Side-chain substitutions in a minibinder for a DUF6314 protein

The target was a DUF6314 domain-containing protein from Alphaproteobacteria, or possibly one domain of it: MTLPQDIAEFVGDWLLDRVIDDRLAGQKLRAEGGATLRRSESGLTYDEQVTLFMPGQPPFHGTRRYLWRPGPGGIAIHFEDGRFFHHLTLGQAEPGDHHDCPPDSYDARYDFGRWPLWRVRWSVNGPRKDYEMVTDFRRR

The starting design was a 73-residue minibinder: DLKDEILLAARYMSPGEPDTVVDNADAVQKAYEALKNAPTGRVKIRVSGDGQRVDIDIKKDGDELDIDIRVKP

Here is the predicted structure of the unmutated complex.
Amino acid sequence: MTLPQDIAEFVGDWLLDRVIDDRLAGQKLRAEGGATLRRSESGLTYDEQVTLFMPGQPPFHGTRRYLWRPGPGGIAIHFEDGRFFHHLTLGQAEPGDHHDCPPDSYDARYDFGRWPLWRVRWSVNGPRKDYEMVTDFRRR
Amino acid sequence: DLKDEILLAARYMSPGEPDTVVDNADAVQKAYEALKNAPTGRVKIRVSGDGQRVDIDIKKDGDELDIDIRVKP
Repeated sequence: MTLPQDIAEFVGDWLLDRVIDDRLAGQKLRAEGGATLRRSESGLTYDEQVTLFMPGQPPFHGTRRYLWRPGPGGIAIHFEDGRFFHHLTLGQAEPGDHHDCPPDSYDARYDFGRWPLWRVRWSVNGPRKDYEMVTDFRRR
Repeated sequence: DLKDEILLAARYMSPGEPDTVVDNADAVQKAYEALKNAPTGRVKIRVSGDGQRVDIDIKKDGDELDIDIRVKP
């Protein structure tokens, strides 16, 4: 079993497929698109472009940036403004982390068991949130 | 309802962030009302709060609707 050991192994273009199961809104939807991880001064810049297929609507287009920085045992993932988001531990097949944004909580679970195919699962819970977001990545 | 789906799409694009767009639904509602009955148009909405900004760019051309959502600091 091959696992990513270093942040540099993520560099490049990735295709993504995403499923969102929103239990409070009562909808399950798909997104698809790409993500590019490119070298920067302090690590990698993660840029995502997706098409969201919203129930009963034309497709929406979304974009998002994160900053990935090397850190002890893996990767510190930051929002675009530099605030810390969560840690991705490398060398494990299914690392996870937790992020609080009160009143909501965000739980990440990664899966590298089929690297370079990899998956991120977000489980999101709060007074007005109850959804799961699963993203599958493969090299372009 | 288009407004509701725009608010949810912004939420799904911003994991780990506050519900800034949901909490500012009035701005999205006004943009929706401005475009609903027009044959063409474009509205850009910026919602800001607590270190998060969401730009929503809605373009309408007849029956074609293009919605872009960008989450930024």

The site lay mainly on the target's β-strands. The binder's first helix rested against target residues including Ile20, Leu29, Phe60 and Tyr131, the following loop reached toward target Arg64, Phe79 and Tyr106, and its third strand paired with the backbone of target His61 and Thr63. All structures and outcomes described here were computed, not measured. Each variant was made from, and compared with, the best design at that point, termed the parent; substitutions always refer to the binder.

(1) The predicted effect of p.Leu8Glu + p.Arg11Tyr was strongly negative. Position 8, in the helix, exchanged nonpolar contact with target Ala25 for a hydrogen bond to target Gln27, while binder Glu5 lost its own bond to that glutamine. Tyr11 still touched target Lys129 but lacked the arginine's hydrogen bond to the backbone of target Arg128. Either change could have been responsible.

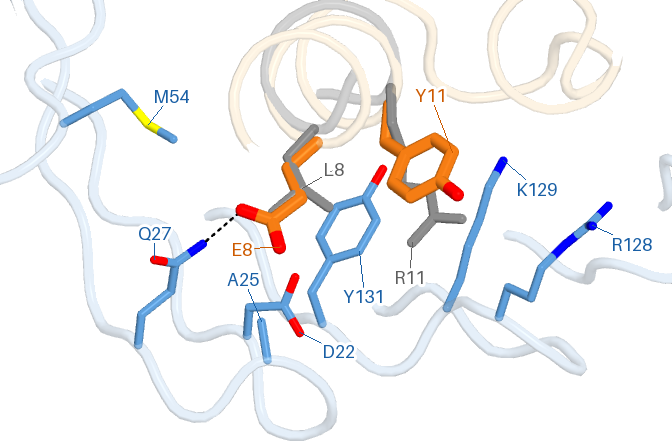
The p.Leu8Glu + p.Arg11Tyr sites near target Ala25, Gln27, Arg128 and Lys129, with old side chains in gray, new ones in orange and target residues in blue. Only one of the repeated predictions is pictured each time, with dashes for its possible hydrogen bonds; a bond that most other predictions lack is treated as absent in the text.

(2) With p.Pro15Trp, computed binding went down. This loop proline had touched target Tyr106; tryptophan also reached target Trp122 and Met133, and its backbone bonded to target Arg64. The added contacts did not explain the decline, although the bulky indole may have fitted awkwardly.

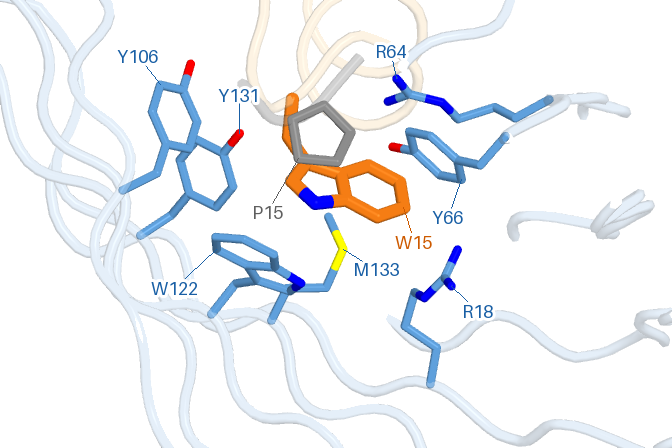
The p.Pro15Trp site with target Arg64, Tyr106, Trp122 and Met133.

(3) The p.Tyr12Lys variant was far less likely to bind, by the model. Tyrosine had nestled among target Ile20, Leu29 and Tyr131 while hydrogen-bonding to target Asp22 and Gln27. With lysine, no reliable bound arrangement emerged, suggesting that a flexible, charged chain could not replace the ring in this largely nonpolar patch.

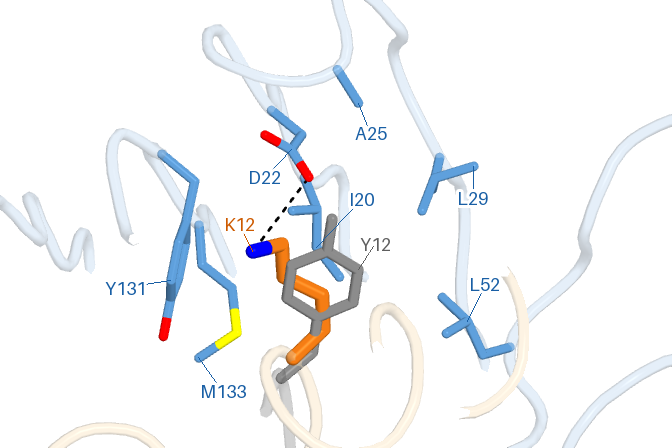
The p.Tyr12Lys site with target Ile20, Asp22, Leu29 and Tyr131.

(4) The substitution p.Arg11Gln was predicted to diminish binding. Glutamine stayed against target Lys129 but lost contact with target Tyr131 and the hydrogen bond to the target Arg128 backbone. Arginine's reach apparently outweighed the cost of placing its positive charge near that lysine.

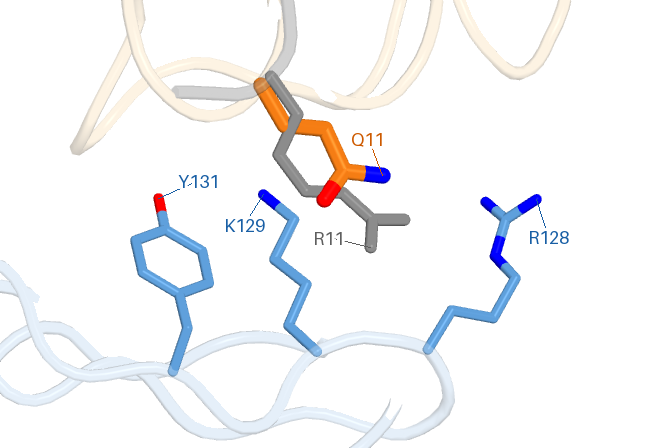
The p.Arg11Gln site with target Arg128, Lys129 and Tyr131.

(5) The pair p.Glu5Gln + p.Leu8His underperformed in silico. Gln5 kept the helix's contacts with target Met54, Gln57 and Phe60, but hydrogen-bonded to the backbone of target Pro55 in place of Gln27. His8 touched target Ala25, as leucine had. Binder Val71 also lost its backbone pairing with target Thr63, so the cost may have extended beyond the helix.

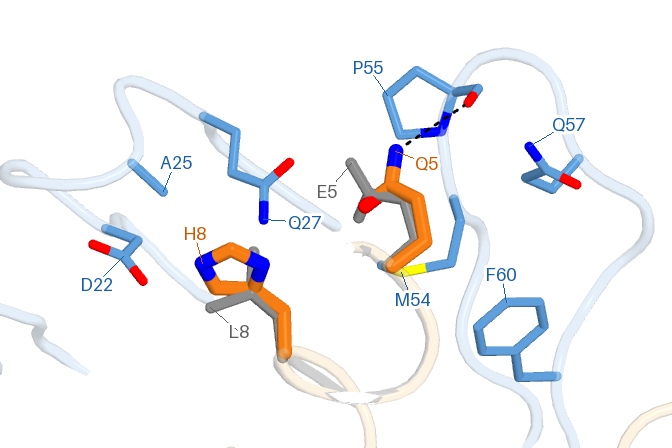
The p.Glu5Gln + p.Leu8His sites with target Ala25, Gln27, Met54, Pro55 and Phe60.

(6) Computed binding fell sharply with p.Arg11Gln + p.Val71Glu. Gln11 again lacked the bond to target Arg128. In the third strand, Val71 had paired with target Thr63 and leaned on target Arg64, whereas glutamate made no lasting contact despite its complementary charge. Because p.Arg11Gln alone had cost less, the disrupted strand probably added to the loss.

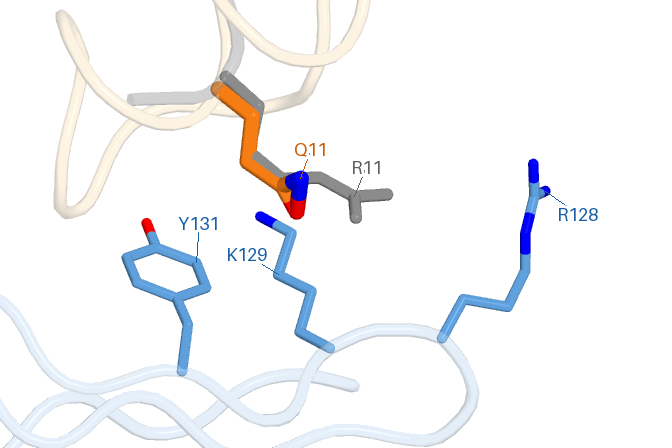
The p.Arg11Gln site with target Arg128, Lys129 and Tyr131.

(7) For p.Gly16Met, the predicted effect was negative. The loop glycine had formed a backbone hydrogen bond to target His99. Methionine touched target Phe79 and His99 and bonded through its backbone to target Tyr106, but neighbouring binder Glu17 lost its hold on target Arg64 and Phe79. The new side chain may have crowded that neighbour aside.

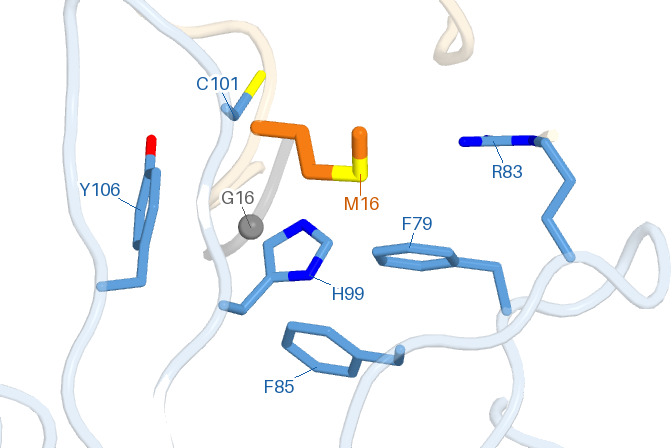
The p.Gly16Met site with target Phe79, His99 and Tyr106.

(8) The p.Pro15Leu + p.Lys72Ala variant outperformed the starting design in silico and became the parent. Where proline had met only target Tyr106, leucine also reached target Phe85 and Trp122, a suitable aromatic setting for a medium-sized hydrophobic group. Position 72 merely grazed target Glu80 before and after. Leucine was thus the likelier contributor, though it was not tested alone.

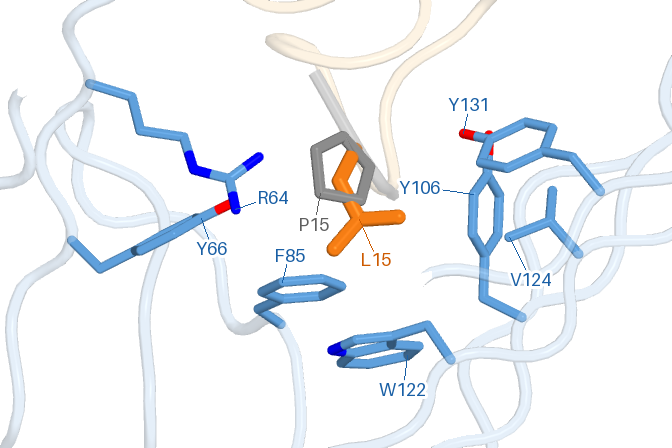
The p.Pro15Leu site with target Phe85, Tyr106 and Trp122.

(9) Introducing p.Asp1Glu + p.Val71Ala made the design less likely to bind, by the model. The first residue remained at the fringe, near target Gln57. Ala71 preserved the backbone pairing with target Thr63 but no longer touched target Arg64. Losing valine's branched side chain, which also favors strand structure, was the more plausible cause.

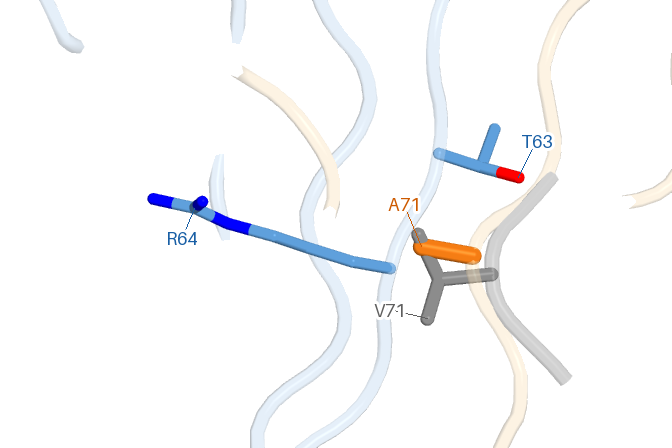
The p.Val71Ala site with target Thr63 and Arg64.

(10) Together, p.Leu15Trp + p.Ala72Arg were predicted to diminish binding greatly. Tryptophan kept target Tyr106 and Trp122 and added Arg18, Tyr66 and Met133, but gave up Phe85; Arg72 hardly engaged target Glu80. Binder Glu5 and Ala9 also lost contacts along the helix. As in variant 2, the indole may have been too large, though a cost from arginine could not be excluded.

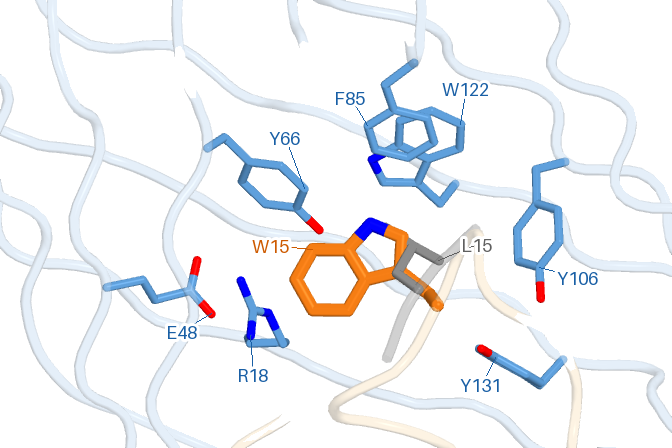
The p.Leu15Trp site with target Arg18, Tyr66, Phe85, Tyr106 and Trp122.

(11) The combination p.Tyr12Met + p.Gly51Ile underperformed by a wide margin in silico. Methionine retained target Ile20 and Tyr131 but lost Leu29 and the hydrogen bonds to Asp22 and Gln27. Ile51, in a loop, turned a glancing approach to target Arg83 into direct contact and a backbone bond. Hydrophobicity alone seemed insufficient at position 12, although replacing a loop glycine may also have caused strain.

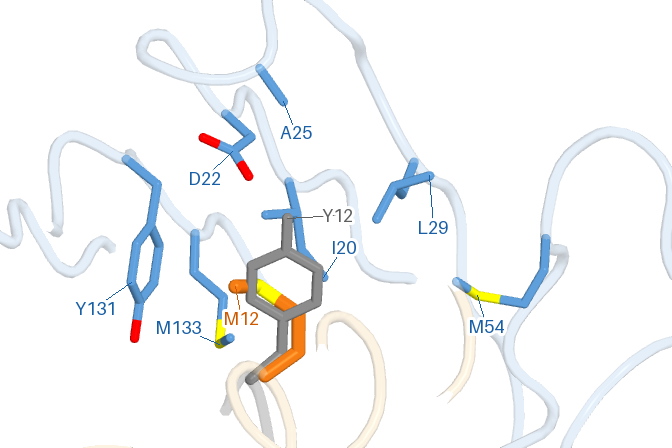
The p.Tyr12Met site with target Ile20, Asp22, Leu29 and Tyr131.

(12) Computed binding went down with p.Val71Gln + p.Pro73Asn. Gln71 maintained valine's contacts with target Thr63 and Arg64 and added a hydrogen bond to target Tyr66. At the binder's terminus, Asn73 kept target Asp81 but lost Glu80. These small shifts offered no clear explanation.

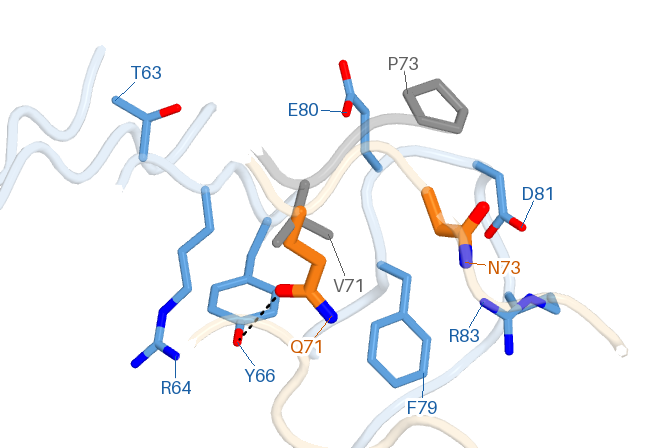
The p.Val71Gln + p.Pro73Asn sites with target Thr63, Arg64, Tyr66, Glu80 and Asp81.

(13) The predicted effect of p.Leu15His + p.Gln52Asn was positive, and this variant became the parent. Histidine retained leucine's aromatic neighbours, reached target Met133, and hydrogen-bonded to target Tyr131 and, through its backbone, to Arg64. In the second strand, Asn52 gave up glutamine's bonds to the backbone of target Glu80 and Asp81. The gain therefore probably came from the compact ring that could both pack and hydrogen-bond, though neither change was isolated.

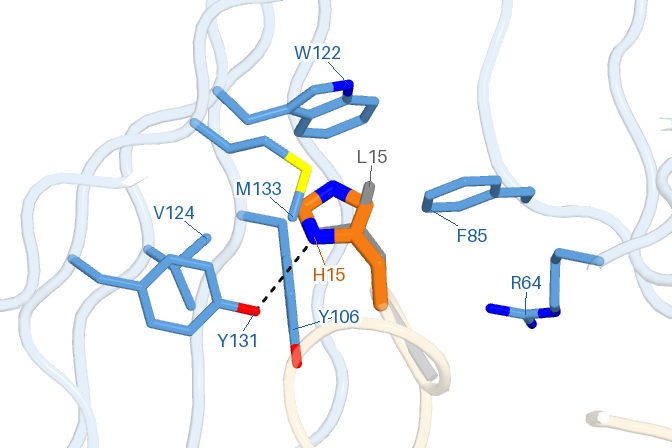
The p.Leu15His site with target Arg64, Phe85, Tyr106, Trp122, Tyr131 and Met133.

(14) With p.Arg11Lys + p.Asp68Glu, the design was less likely to bind, by the model. Lysine formed a salt bridge with target Asp22 but left target Lys129 and the Arg128 backbone. Position 68 stayed only marginally in touch with target His61. The result suggested that positive charge alone could not stand in for arginine's guanidinium group.

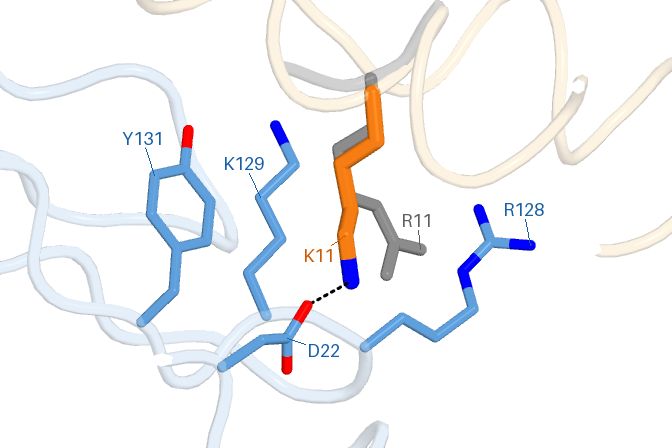
The p.Arg11Lys site with target Asp22, Arg128, Lys129 and Tyr131.

(15) The substitutions p.Tyr12Met + p.His15Gln were predicted to diminish binding. Met12 again lacked tyrosine's hydrogen bonds and its contact with target Leu29, although it reached target Met133. Gln15 reproduced most of histidine's interactions, including the bond to target Tyr131, but lost target Phe85. The larger change in contacts pointed to position 12, without clearing position 15.

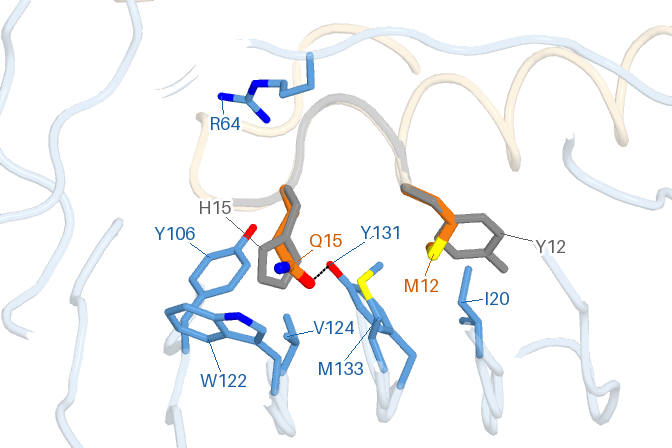
The p.Tyr12Met + p.His15Gln sites with target Ile20, Tyr106, Trp122, Tyr131 and Met133.

(16) Computed binding was essentially unchanged by p.Leu65Val, and the parent was retained. Valine rested against target Pro58, which leucine had only brushed, while binder Ala9 and Met13 lost contact with target Met54 and Leu52, respectively. This third-strand position appeared to tolerate either aliphatic residue.

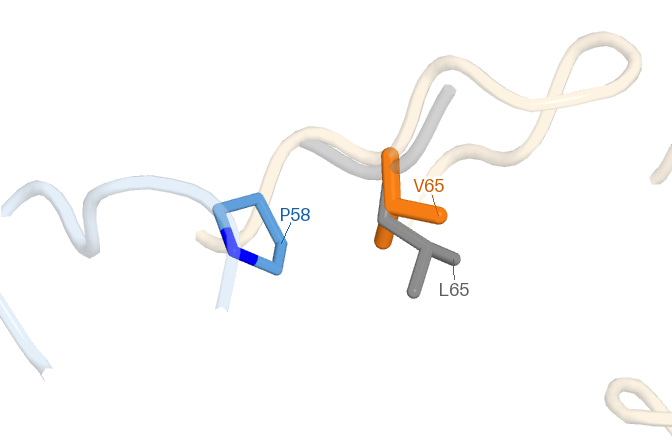
The p.Leu65Val site with target Pro58.

(17) The substitution p.Glu17Leu was predicted to boost binding and was carried forward. The loop glutamate had formed salt bridges with target Arg64 and Arg83, touched target Phe79, and made backbone bonds to target Tyr106 and Lys129. Leucine simply lay against Arg64 and Phe79. Covering the phenyl ring and the arginine's aliphatic stem may have been worth more than salt bridges that required stripping water from a carboxylate.

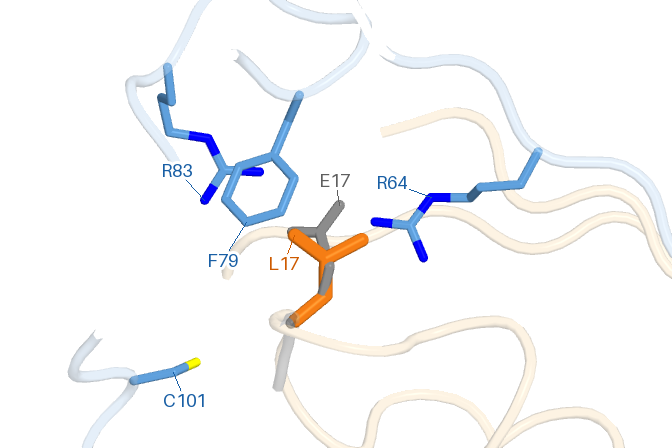
The p.Glu17Leu site with target Arg64, Phe79 and Arg83.

(18) The p.Leu8Thr + p.Asp66Arg variant underperformed the parent in silico. Threonine touched target Met54 instead of Ala25, and Arg66, in the third strand, gained packing and a hydrogen bond with target His61, which aspartate had scarcely reached. The contacts did not account for the decline; threonine's lower helix propensity was one possibility.

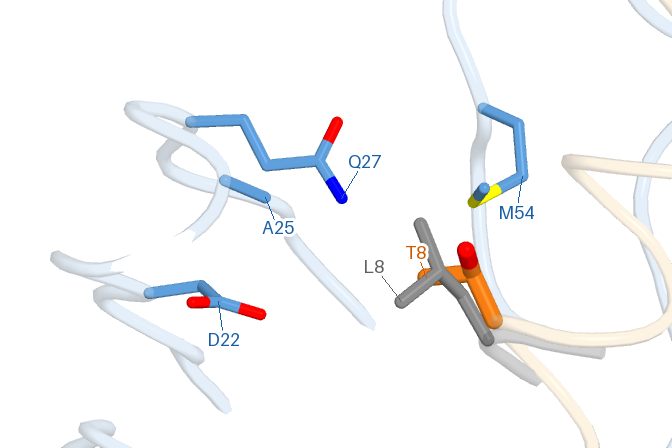
The p.Leu8Thr site with target Ala25 and Met54.

(19) For p.Tyr12His + p.Pro73Ile, the predicted effect was negative. Histidine preserved the hydrogen bond to target Asp22 and contact with target Ile20 and Tyr131, but fell short of Leu29. Ile73 added target Phe79 to proline's contacts with Glu80 and Asp81. The smaller ring at position 12 may have underfilled its site, though the terminal change could also have mattered.

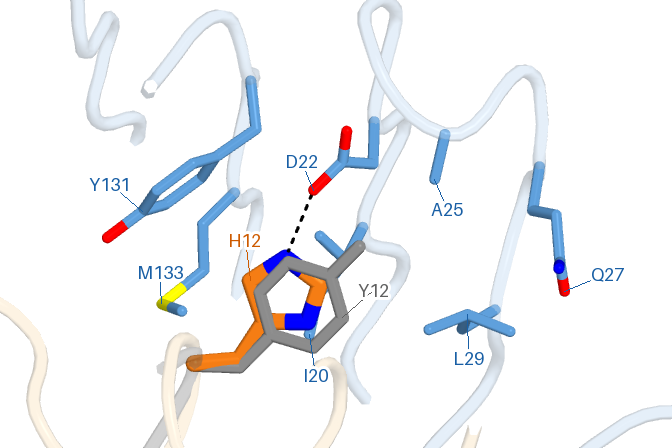
The p.Tyr12His site with target Ile20, Asp22, Leu29 and Tyr131.

The best design overall was variant 17, carrying p.Pro15His + p.Glu17Leu + p.Gln52Asn + p.Lys72Ala relative to the start. It far outperformed the starting design in silico, and its interface was modelled with confidence. Its sequence was: DLKDEILLAARYMSHGLPDTVVDNADAVQKAYEALKNAPTGRVKIRVSGDGNRVDIDIKKDGDELDIDIRVAP

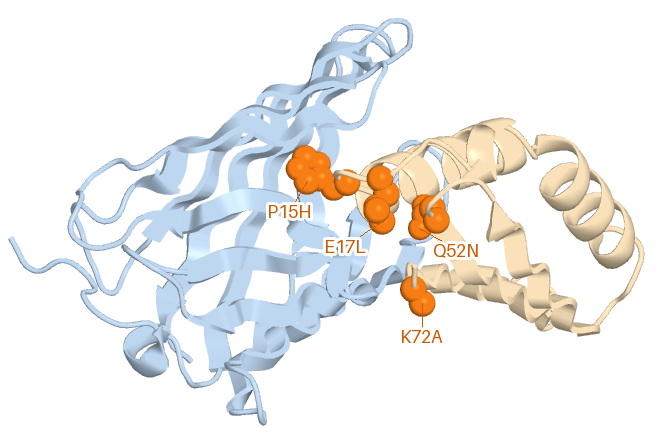
The final complex, with the target in pale blue, the binder in pale orange and side chains that differ from the start as orange spheres.

Against this target, the predictions favored a helix presenting Tyr12 to cover target Ile20, Leu29 and Tyr131 and bond to Asp22, together with Arg11 to reach the target Arg128 backbone. In the binder's loop, they favored a medium-sized residue at position 15 beside target Tyr106 and Trp122, with histidine in the best design, followed by glycine at 16 and hydrophobic leucine at 17 against target Arg64 and Phe79. They also favored keeping binder Leu8, and Val71 in the strand paired with target His61 and Thr63, although those positions were only changed alongside others. The choices to avoid, by the model, were replacing Tyr12 or Arg11, placing tryptophan at 15 or methionine at 16, and disrupting the strand pairing. Additional contacts or salt bridges did not in themselves predict stronger binding.